The starting design was a 93-residue minibinder that lay against UPF0248 protein ENM72_04795, from a Desulfurococcaceae archaeon, mainly through its third and fourth helices. All structures and binding outcomes here were computed, and none was measured.

Target sequence: MFKVGVLAIKRLENYELIKKIIHTTPAEELGDYVIVVLDRKTISSLKEIKASEITKLMKDRLILGDAVIPLHRVVEIRRRGEVLWRRGA

Starting design: SLDELYREVFALADLALAEAEKLENGRLSEESMEKIRGYFAEMMELARAAGAEEIFRQAEEYLLYIENAAEFASPEGYREIMDDFRRDLEALQ

Here is the predicted structure of the unmutated complex.
């Protein structure tokens, strides 16, 4: 669980975890992290990306080269198959 | 009733989206953002009063997505967020 500052500030947990992963993980280990995303076309379709595919993290979106994934579509984050975070959990 | 709660929440969501489409120089004004916060606060209070914990949590979380998008989203971007909010709420029904 990440905290920023001493105040009880409401934060997007998926954003904060991805930010930590990107900033603290050696490049050769980023492929161990899988980010599960809802497909825009159907709510039940899931797509997996690796953290190594992220070229930029913004406050509301992930940039993967030419592709953009809104953060509200990120539903699960895993490391080597172990769930680190799941939306609504 | 729960049906009435969903109708009220969706009506407030419609008001929030309509406000989010009032961009000034490509941005939401501070006044518009405060109105949106008010609409979400009403959703959350309705959910709290009804004991609808997950509706409360969803409204709270989606307001954060909207606030984080304020510098970057187009009217289409806000509609995408609000459509997904609506879909998440419908999945609870």
């Amino acid at each position: 669980m990440f905290k920023v500052g001493v105040l009880a500030i409401k934060r997007l947990e998926n954003y904060e975890l991805i930010k930590k992963i990107i900033h603290t993980t050696p490049a050769e280990e980023l492929g161990d992290y899988v980010i599960v995303v809802l497909d825009r076309k159907t709510i039940s379709s899931l797509k997996e990306i690796k953290a190594s595919e992220i070229t930029k993290l913004m406050k509301d979106r992930l940039i993967l080269g030419d592709a953009v994934i809104p953060l509200h579509r990120v539903v699960e984050i895993r490391r080597r198959g172990e769930v680190l975070w799941r939306r609504g959990a | 009733s729960l049906d009435e709660l969903y109708r009220e929440v969706f009506a407030l969501a419609d008001l929030a989206l309509a406000e989010a489409e009032k961009l000034e120089n490509g941005r939401l004004s501070e006044e518009s953002m405060e109105k949106i916060r008010g609409y979400f606060a009403e959703m959350m209070e309705l959910a709290r009063a009804a004991g609808a914990e997950e509706i409360f949590r969803q409204a709270e979380e989606y307001l954060l997505y909207i606030e984080n998008a304020a510098e970057f989203a187009s009217p289409e971007g806000y509609r995408e967020i609000m459509d997904d909010f609506r879909r998440d709420l419908e999945a609870l029904q």

On binder helix 3, Leu64 and Tyr65 packed against the target's Leu12, and Asn68 hydrogen-bonded to the backbone of target Lys59. On helix 4, Glu80, Asp84 and Asp88 formed salt bridges with a basic patch made of the target's Arg40, Arg73 and Arg87. Mutations below are always in the binder, and the parent sequence means the best design up to that point.

## Variant 1: Arg57Asn, Leu64Gln

Both sites were on helix 3, where Arg57 grazed target Gly88 and Leu64 packed against target Lys10 and Leu12. Predicted binding was essentially unchanged, so the parent sequence stayed. Asn57 made no steady contact. Gln64 kept the packing and hydrogen-bonded to the Lys10 backbone, suggesting that a long, neutral polar side chain could stand in for leucine.

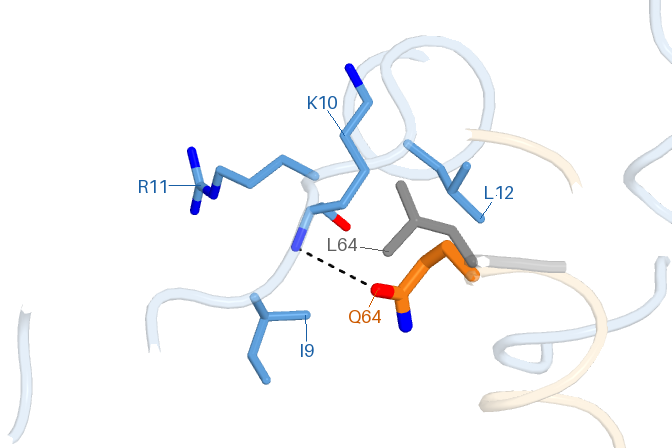
Leu64Gln beside target Lys10 and Leu12, with the old side chain gray, the new one orange and target residues blue. In every panel, a dashed line is a polar contact in that particular model; only those that persist from model to model count as bonds in the text.

## Variant 2: Phe72Tyr, Glu80Tyr

Phe72, in a binder loop, rested on target Met58, Asp60 and Arg61, while Glu80 paired with target Arg40 and Arg73. The variant scored about level with the parent sequence and was dropped. Tyr72 lay on target Met58, Lys59 and Asp60, and Tyr80 only brushed target Pro70 and His72. The salt bridges from position 80 were apparently dispensable here, unless Tyr72 compensated.

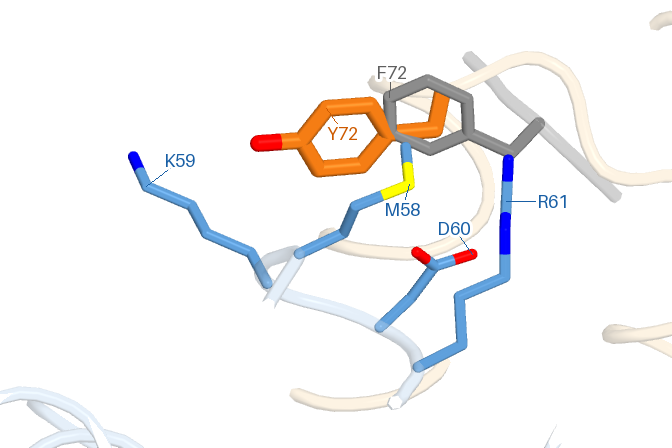
Phe72Tyr with target Met58, Lys59, Asp60 and Arg61.

## Variant 3: Arg48Tyr, Glu61Ile, Ile81Met

Arg48 on helix 2 had no steady contact, Glu61 formed a salt bridge with target Arg87, and Ile81 packed against target His72. Predicted binding improved, and this became the parent sequence.

The pose shifted. Tyr48 covered the target's Met1, Phe2 and Val4, Ile61 met target Leu12, and Met81 stayed on target His72. Binder Phe56 also reached Phe2, while Glu60 left target Lys10. Burying more hydrophobic surface probably outweighed the lost salt bridge, though no single mutation can take the credit.

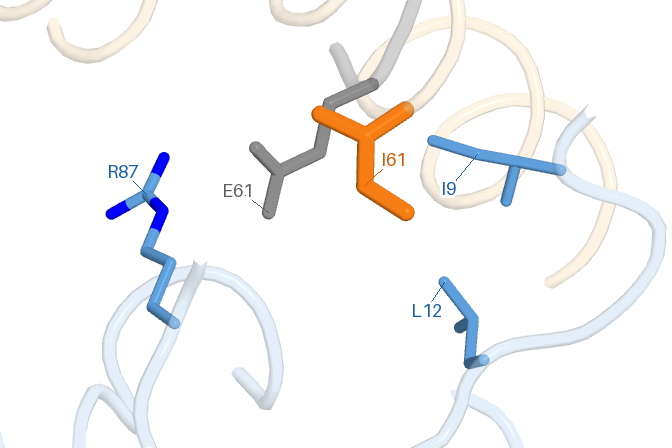
Glu61Ile with target Ile9, Leu12 and Arg87.

## Variant 4: Ala47Leu, Asp84Arg

Ala47 on helix 2 just reached target Phe2. Asp84 bridged target Arg40 and Arg73 and hydrogen-bonded to target His72. Computed binding fell sharply, and the variant was discarded. No reliable pose emerged. An arginine facing two arginines would likely be repelled, though the bulkier Leu47 may also have interfered.

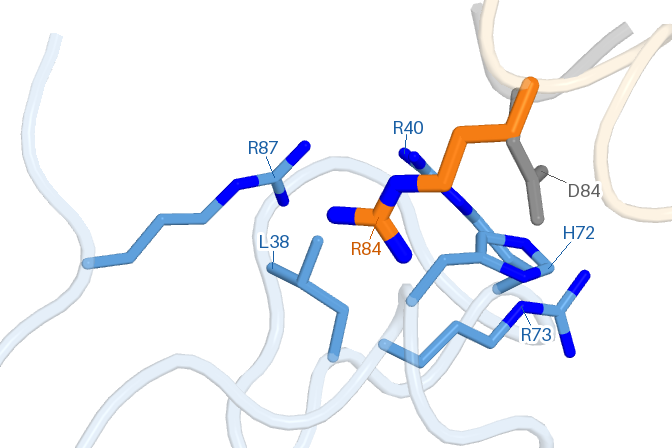
Asp84Arg, overlaid on the parent's pose, near target Arg40, His72 and Arg73.

## Variant 5: Glu60Asp, Glu80Arg

Glu60 packed against target Ile9 and hydrogen-bonded to its backbone, and Glu80 paired with target Arg73. The predicted effect was strongly negative, so neither mutation was kept. Asp60 traded Ile9 for a salt bridge with target Lys10, Arg80 sat close to target Arg40 and Arg73, and binder Asn68 lost its backbone hydrogen bond. Since Tyr80 had been tolerated, charge repulsion seemed a likelier problem than the missing acid at 80.

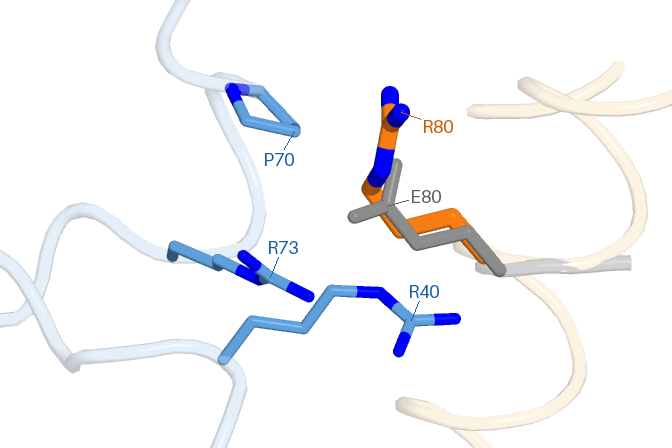
Glu80Arg with target Arg40, Pro70 and Arg73.

## Variant 6: Phe56Leu, Asn68Trp

Phe56 lay on target Phe2 and Val4, and Asn68 held the backbone of target Lys59. This variant scored below the parent sequence and was set aside. In a shifted pose, Trp68 kept that hydrogen bond and spread over target Arg11, Leu12 and Tyr15. However, Leu56 had no steady partner, Tyr48 lost target Phe2, and Ile61 lost Leu12. The new packing seemingly did not repay those hydrophobic losses.

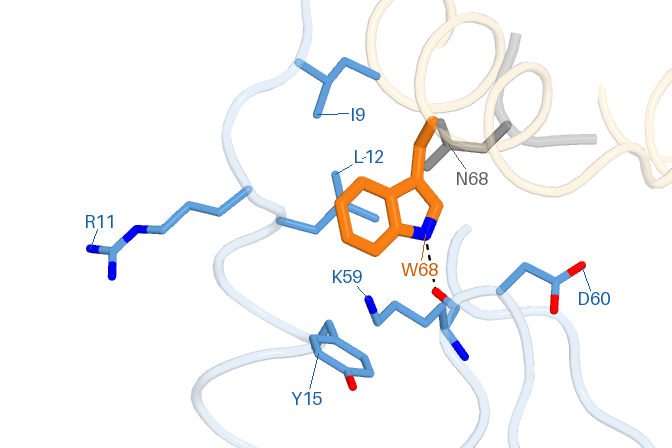
Asn68Trp, with the old binder overlaid on the new pose, near target Arg11, Leu12, Tyr15 and Lys59.

## Variant 7: Glu60Pro, Asp88Gln

Glu60 held the backbone of target Ile9, while Asp88 paired with target Arg87. Predicted binding was greatly reduced, and the parent sequence stood. The complex could not be placed with confidence. Proline may have distorted helix 3, and glutamine lacks the charge needed for a salt bridge.

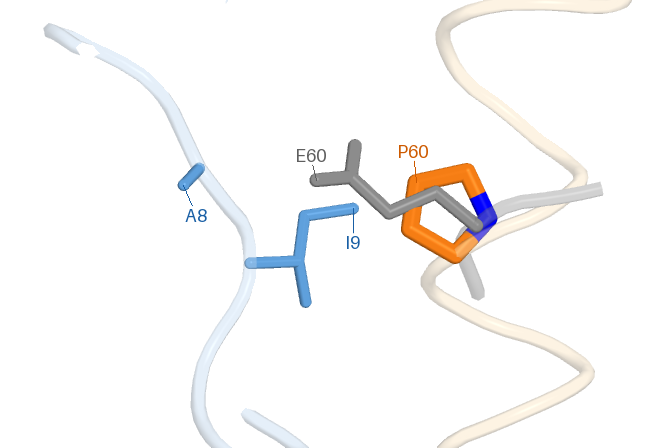
Glu60Pro, overlaid on the parent's pose, beside target Ala8 and Ile9.

## Variant 8: Ala69Ser, Phe72His

Ala69, on helix 3, touched target Asp60. Phe72 packed against target Met58 and hydrogen-bonded through its backbone to target Arg61. Computed binding went up, and both mutations were carried forward. Ser69 added a hydrogen bond to Asp60, while binder His72 kept the phenylalanine's contacts. More polar side chains plausibly suited this charged edge, but the two were not tested separately.

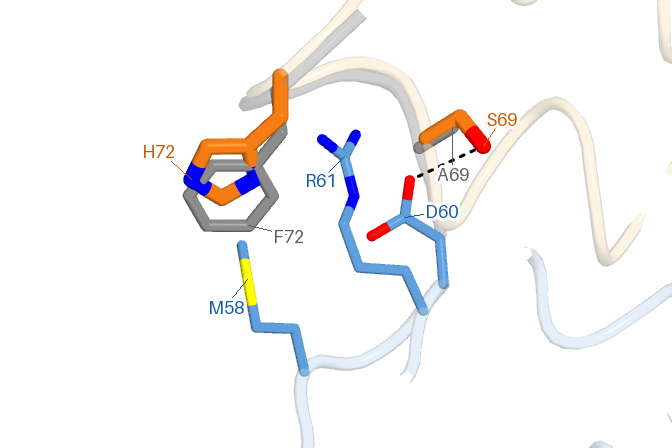
Phe72His and Ala69Ser with target Met58, Asp60 and Arg61.

## Variant 9: Glu53Asn, Tyr62Ile, Leu64Thr

Along helix 3, Glu53 touched target Phe2, Tyr62 touched target His72, and Leu64 lay along target Ile9 through Leu12. The variant scored far below the parent sequence and was dropped. With no dependable pose, the cause was uncertain. Isoleucine and threonine are shorter and beta-branched, so they may have lost reach and weakened the helix.

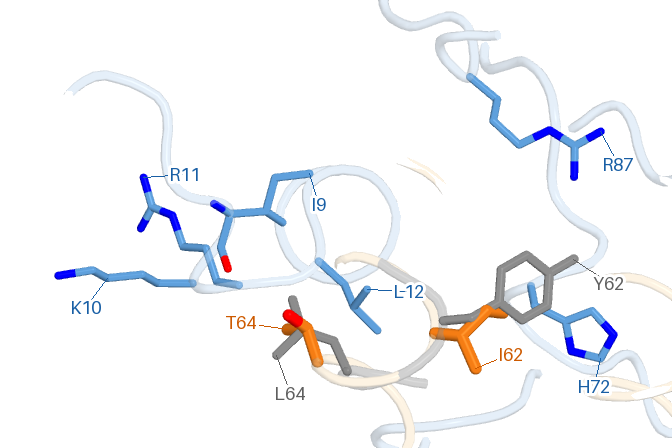
Leu64Thr and Tyr62Ile, overlaid on the parent's pose, near target Ile9, Leu12 and His72.

## Variant 10: Glu80Val, Asp84Asn

Both binder acids paired with target Arg73, and Asp84 also engaged target Arg40 and His72. Computed binding dropped steeply, leaving the parent sequence in place. No convincing complex formed in the model. Asparagine keeps roughly the shape of aspartate, so the loss of negative charge opposite the arginines was a likely cause.

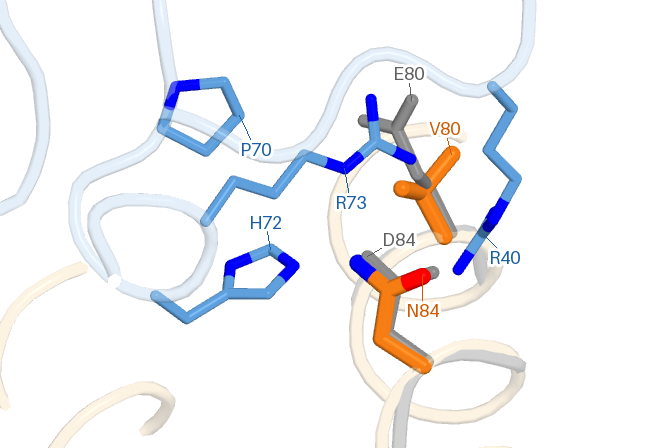
Asp84Asn and Glu80Val, overlaid on the parent's pose, near target Arg40, His72 and Arg73.

## Variant 11: Tyr78Ser, Leu92Phe

Neither of these helix 4 residues had a steady target contact. The predicted effect was positive, making this the new parent sequence. Ser78 and Phe92 made no steady contact either. Elsewhere, binder Arg57 gained packing on target Leu7 and Ile9 and a hydrogen bond to the Leu7 backbone, while Ser69 lost its hydrogen bond to target Asp60. The contacts did not explain how the mutations caused this.

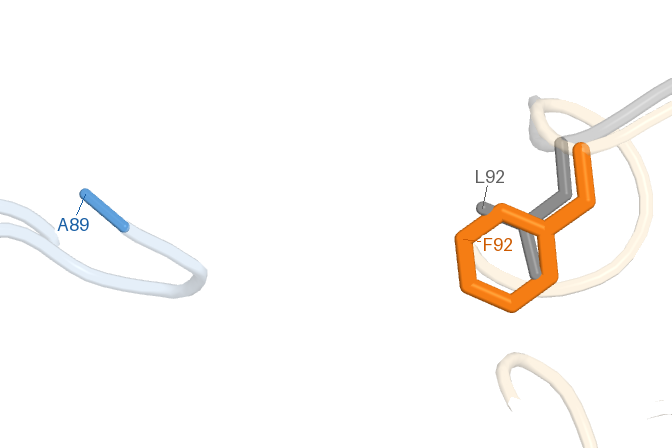
Leu92Phe with target Ala89.

## Variant 12: Arg57Leu, Leu64Glu

Arg57 now hydrogen-bonded to the backbones of target Lys3 and Leu7, and Leu64 packed against target Ile9, Arg11 and Leu12. Predicted binding was much reduced, and the variant was rejected. Leu57 had no steady contact, Glu64 kept only Leu12, and binder Glu60 lost target Ala8 and Ile9. Replacing Arg57 had been tolerated when it hardly touched the target, but it now probably helped secure the N-terminal loop. A charge at 64 may also have suited the site less than neutral glutamine had.

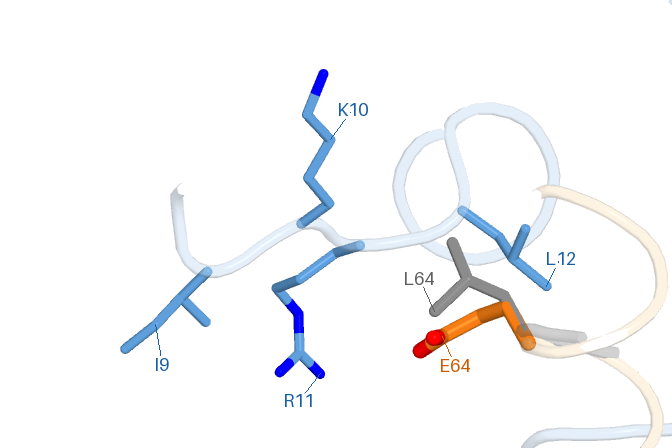
Leu64Glu with target Ile9, Lys10, Arg11 and Leu12.

## Variant 13: Glu53Thr, Asn68Asp

Glu53 rested on target Phe2, while Asn68 hydrogen-bonded to the target's Lys59 backbone and touched its Asp60. The pair scored far below the parent sequence and was not kept. The pose was unreliable. Unlike asparagine or tryptophan, aspartate has no side-chain NH to donate, and it may have repelled Asp60. Thr53 could also have contributed.

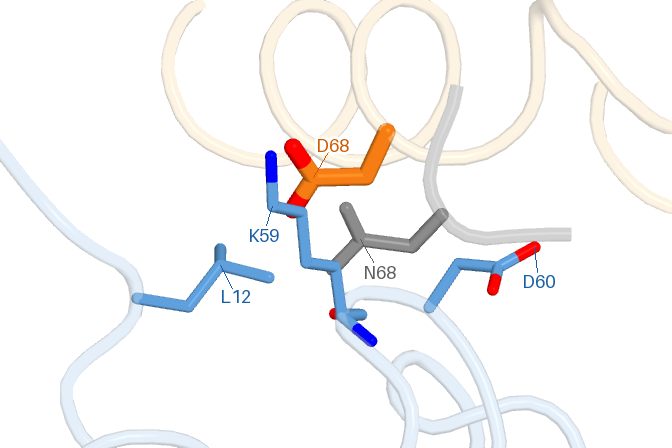
Asn68Asp with target Leu12, Lys59 and Asp60.

## Variant 14: Asp83Asn, Asp84Ala

Asp83 had no steady partner, whereas its neighbor Asp84 engaged target Arg40, His72 and Arg73. The predicted effect was large and negative, so the parent sequence remained. No trustworthy pose was found. Losing the Asp84 network was the likelier explanation, although both mutations removed charge near a basic surface.

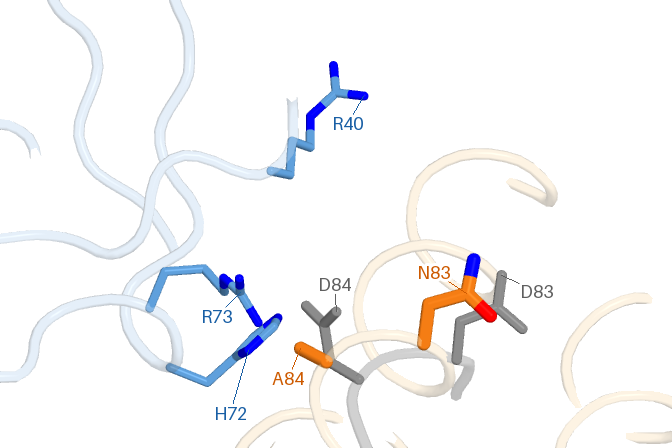
Asp84Ala and Asp83Asn, overlaid on the parent's pose, near target Arg40, His72 and Arg73.

## Variant 15: Glu53Pro, Met81Glu

Glu53 packed against target Phe2, and Met81 against target His72. Computed binding went far down, and both mutations were discarded. Glu81 still touched that histidine, but Pro53 had no steady contact. Binder Phe56 lost target Val4, and Arg57 lost both backbone hydrogen bonds. Proline may have disturbed this end of helix 3, though a cost from the charge at 81 could not be excluded.

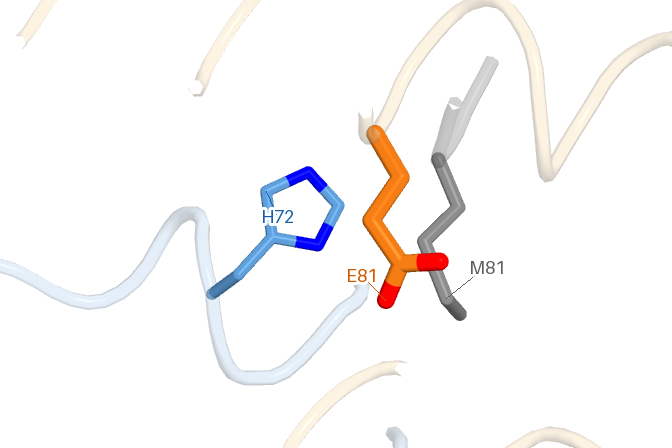
Met81Glu beside target His72.

## Variant 16: Phe56Trp, Ile61Leu

Phe56 covered target Phe2 and Val4, and Ile61 sat against target Ile9 and Leu12. Predicted binding was reduced, so the parent sequence was retained. Trp56 touched target Phe2 and Val6, while Leu61 only skimmed Leu12. Binder Tyr48 lost Val4, and Arg57 lost its backbone hydrogen bonds. Shape therefore seemed to matter here as well as hydrophobicity.

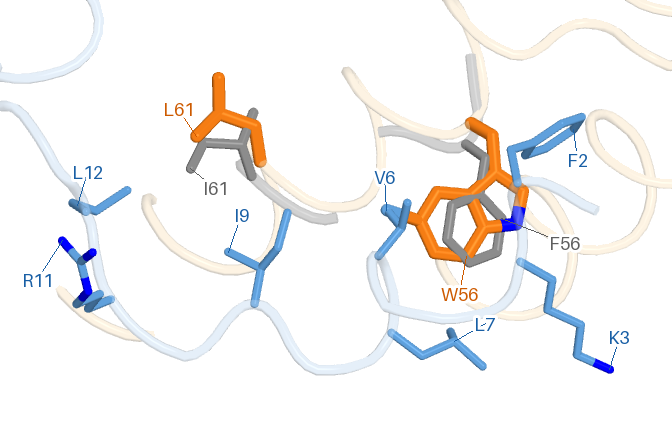
Phe56Trp and Ile61Leu with target Phe2, Val6, Ile9 and Leu12.

## Variant 17: Glu53Leu, Asp84Val, Asp88Asn

Glu53 touched target Phe2, and the two aspartates paired with target Arg40, Arg73 and Arg87. This variant scored far below the parent sequence and was abandoned. It had no well-defined pose. Neutralizing both aspartates probably undid the charge match, which left the effect of Leu53 unknown.

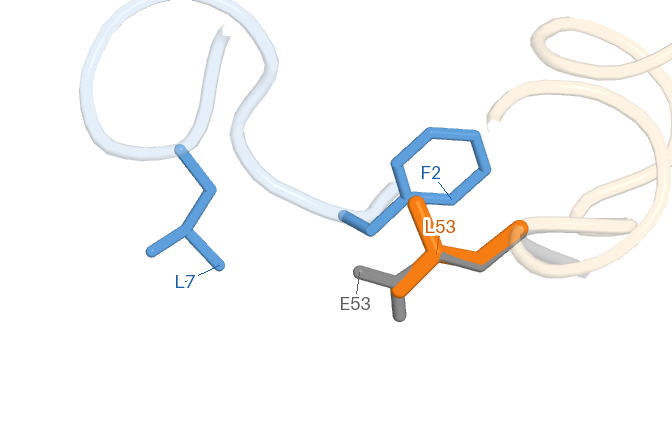
Glu53Leu, overlaid on the parent's pose, near target Phe2 and Leu7.

## Variant 18: Tyr62Arg, Glu80His

Tyr62 packed against target His72, and Glu80 paired with target Arg73. Computed binding fell heavily, and the parent sequence stayed. Again no pose was credible. Swapping an aromatic ring for a positive charge near the basic patch may have hurt, especially with an acid removed as well.

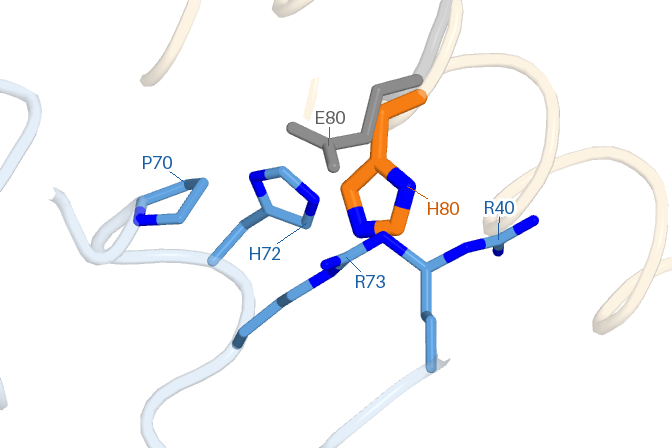
Glu80His, overlaid on the parent's pose, near target Arg40, His72 and Arg73.

## The final design

Variant 11 was the best overall, with a confidently modelled interface and predicted binding far above the start. It carried Arg48Tyr, Glu61Ile, Ala69Ser, Phe72His, Tyr78Ser, Ile81Met and Leu92Phe.

Final sequence: SLDELYREVFALADLALAEAEKLENGRLSEESMEKIRGYFAEMMELAYAAGAEEIFRQAEIYLLYIENSAEHASPEGSREMMDDFRRDLEAFQ

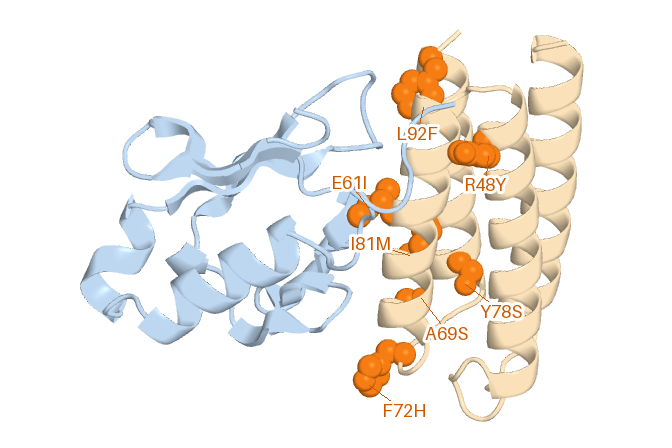
The final complex, with the target pale blue, the binder pale orange and side chains that differ from the start as orange spheres.

## What this target wanted

Because mutations always came in groups, these preferences are inferences. The predictions favored close-fitting hydrophobic cover for the target's N-terminal region: Tyr48 and Phe56 on target Phe2 and Val4, and Ile61, Leu64 and Tyr65 around target Leu12. Binder Arg57, Glu60 and Asn68 supplied hydrogen bonds to the target backbone, and Ser69 with binder His72 suited the edge near target Asp60.

Opposite the target's arginines, the predictions favored acids, especially Asp84, supported by Asp88 and the more replaceable Glu80. Uncharged Tyr62 and Met81 packed against target His72. The changes to avoid were added positive charge near that patch, loss of Asp84, prolines in helix 3, acids at 64 or 68, and reshaping the side chains at 56 and 61.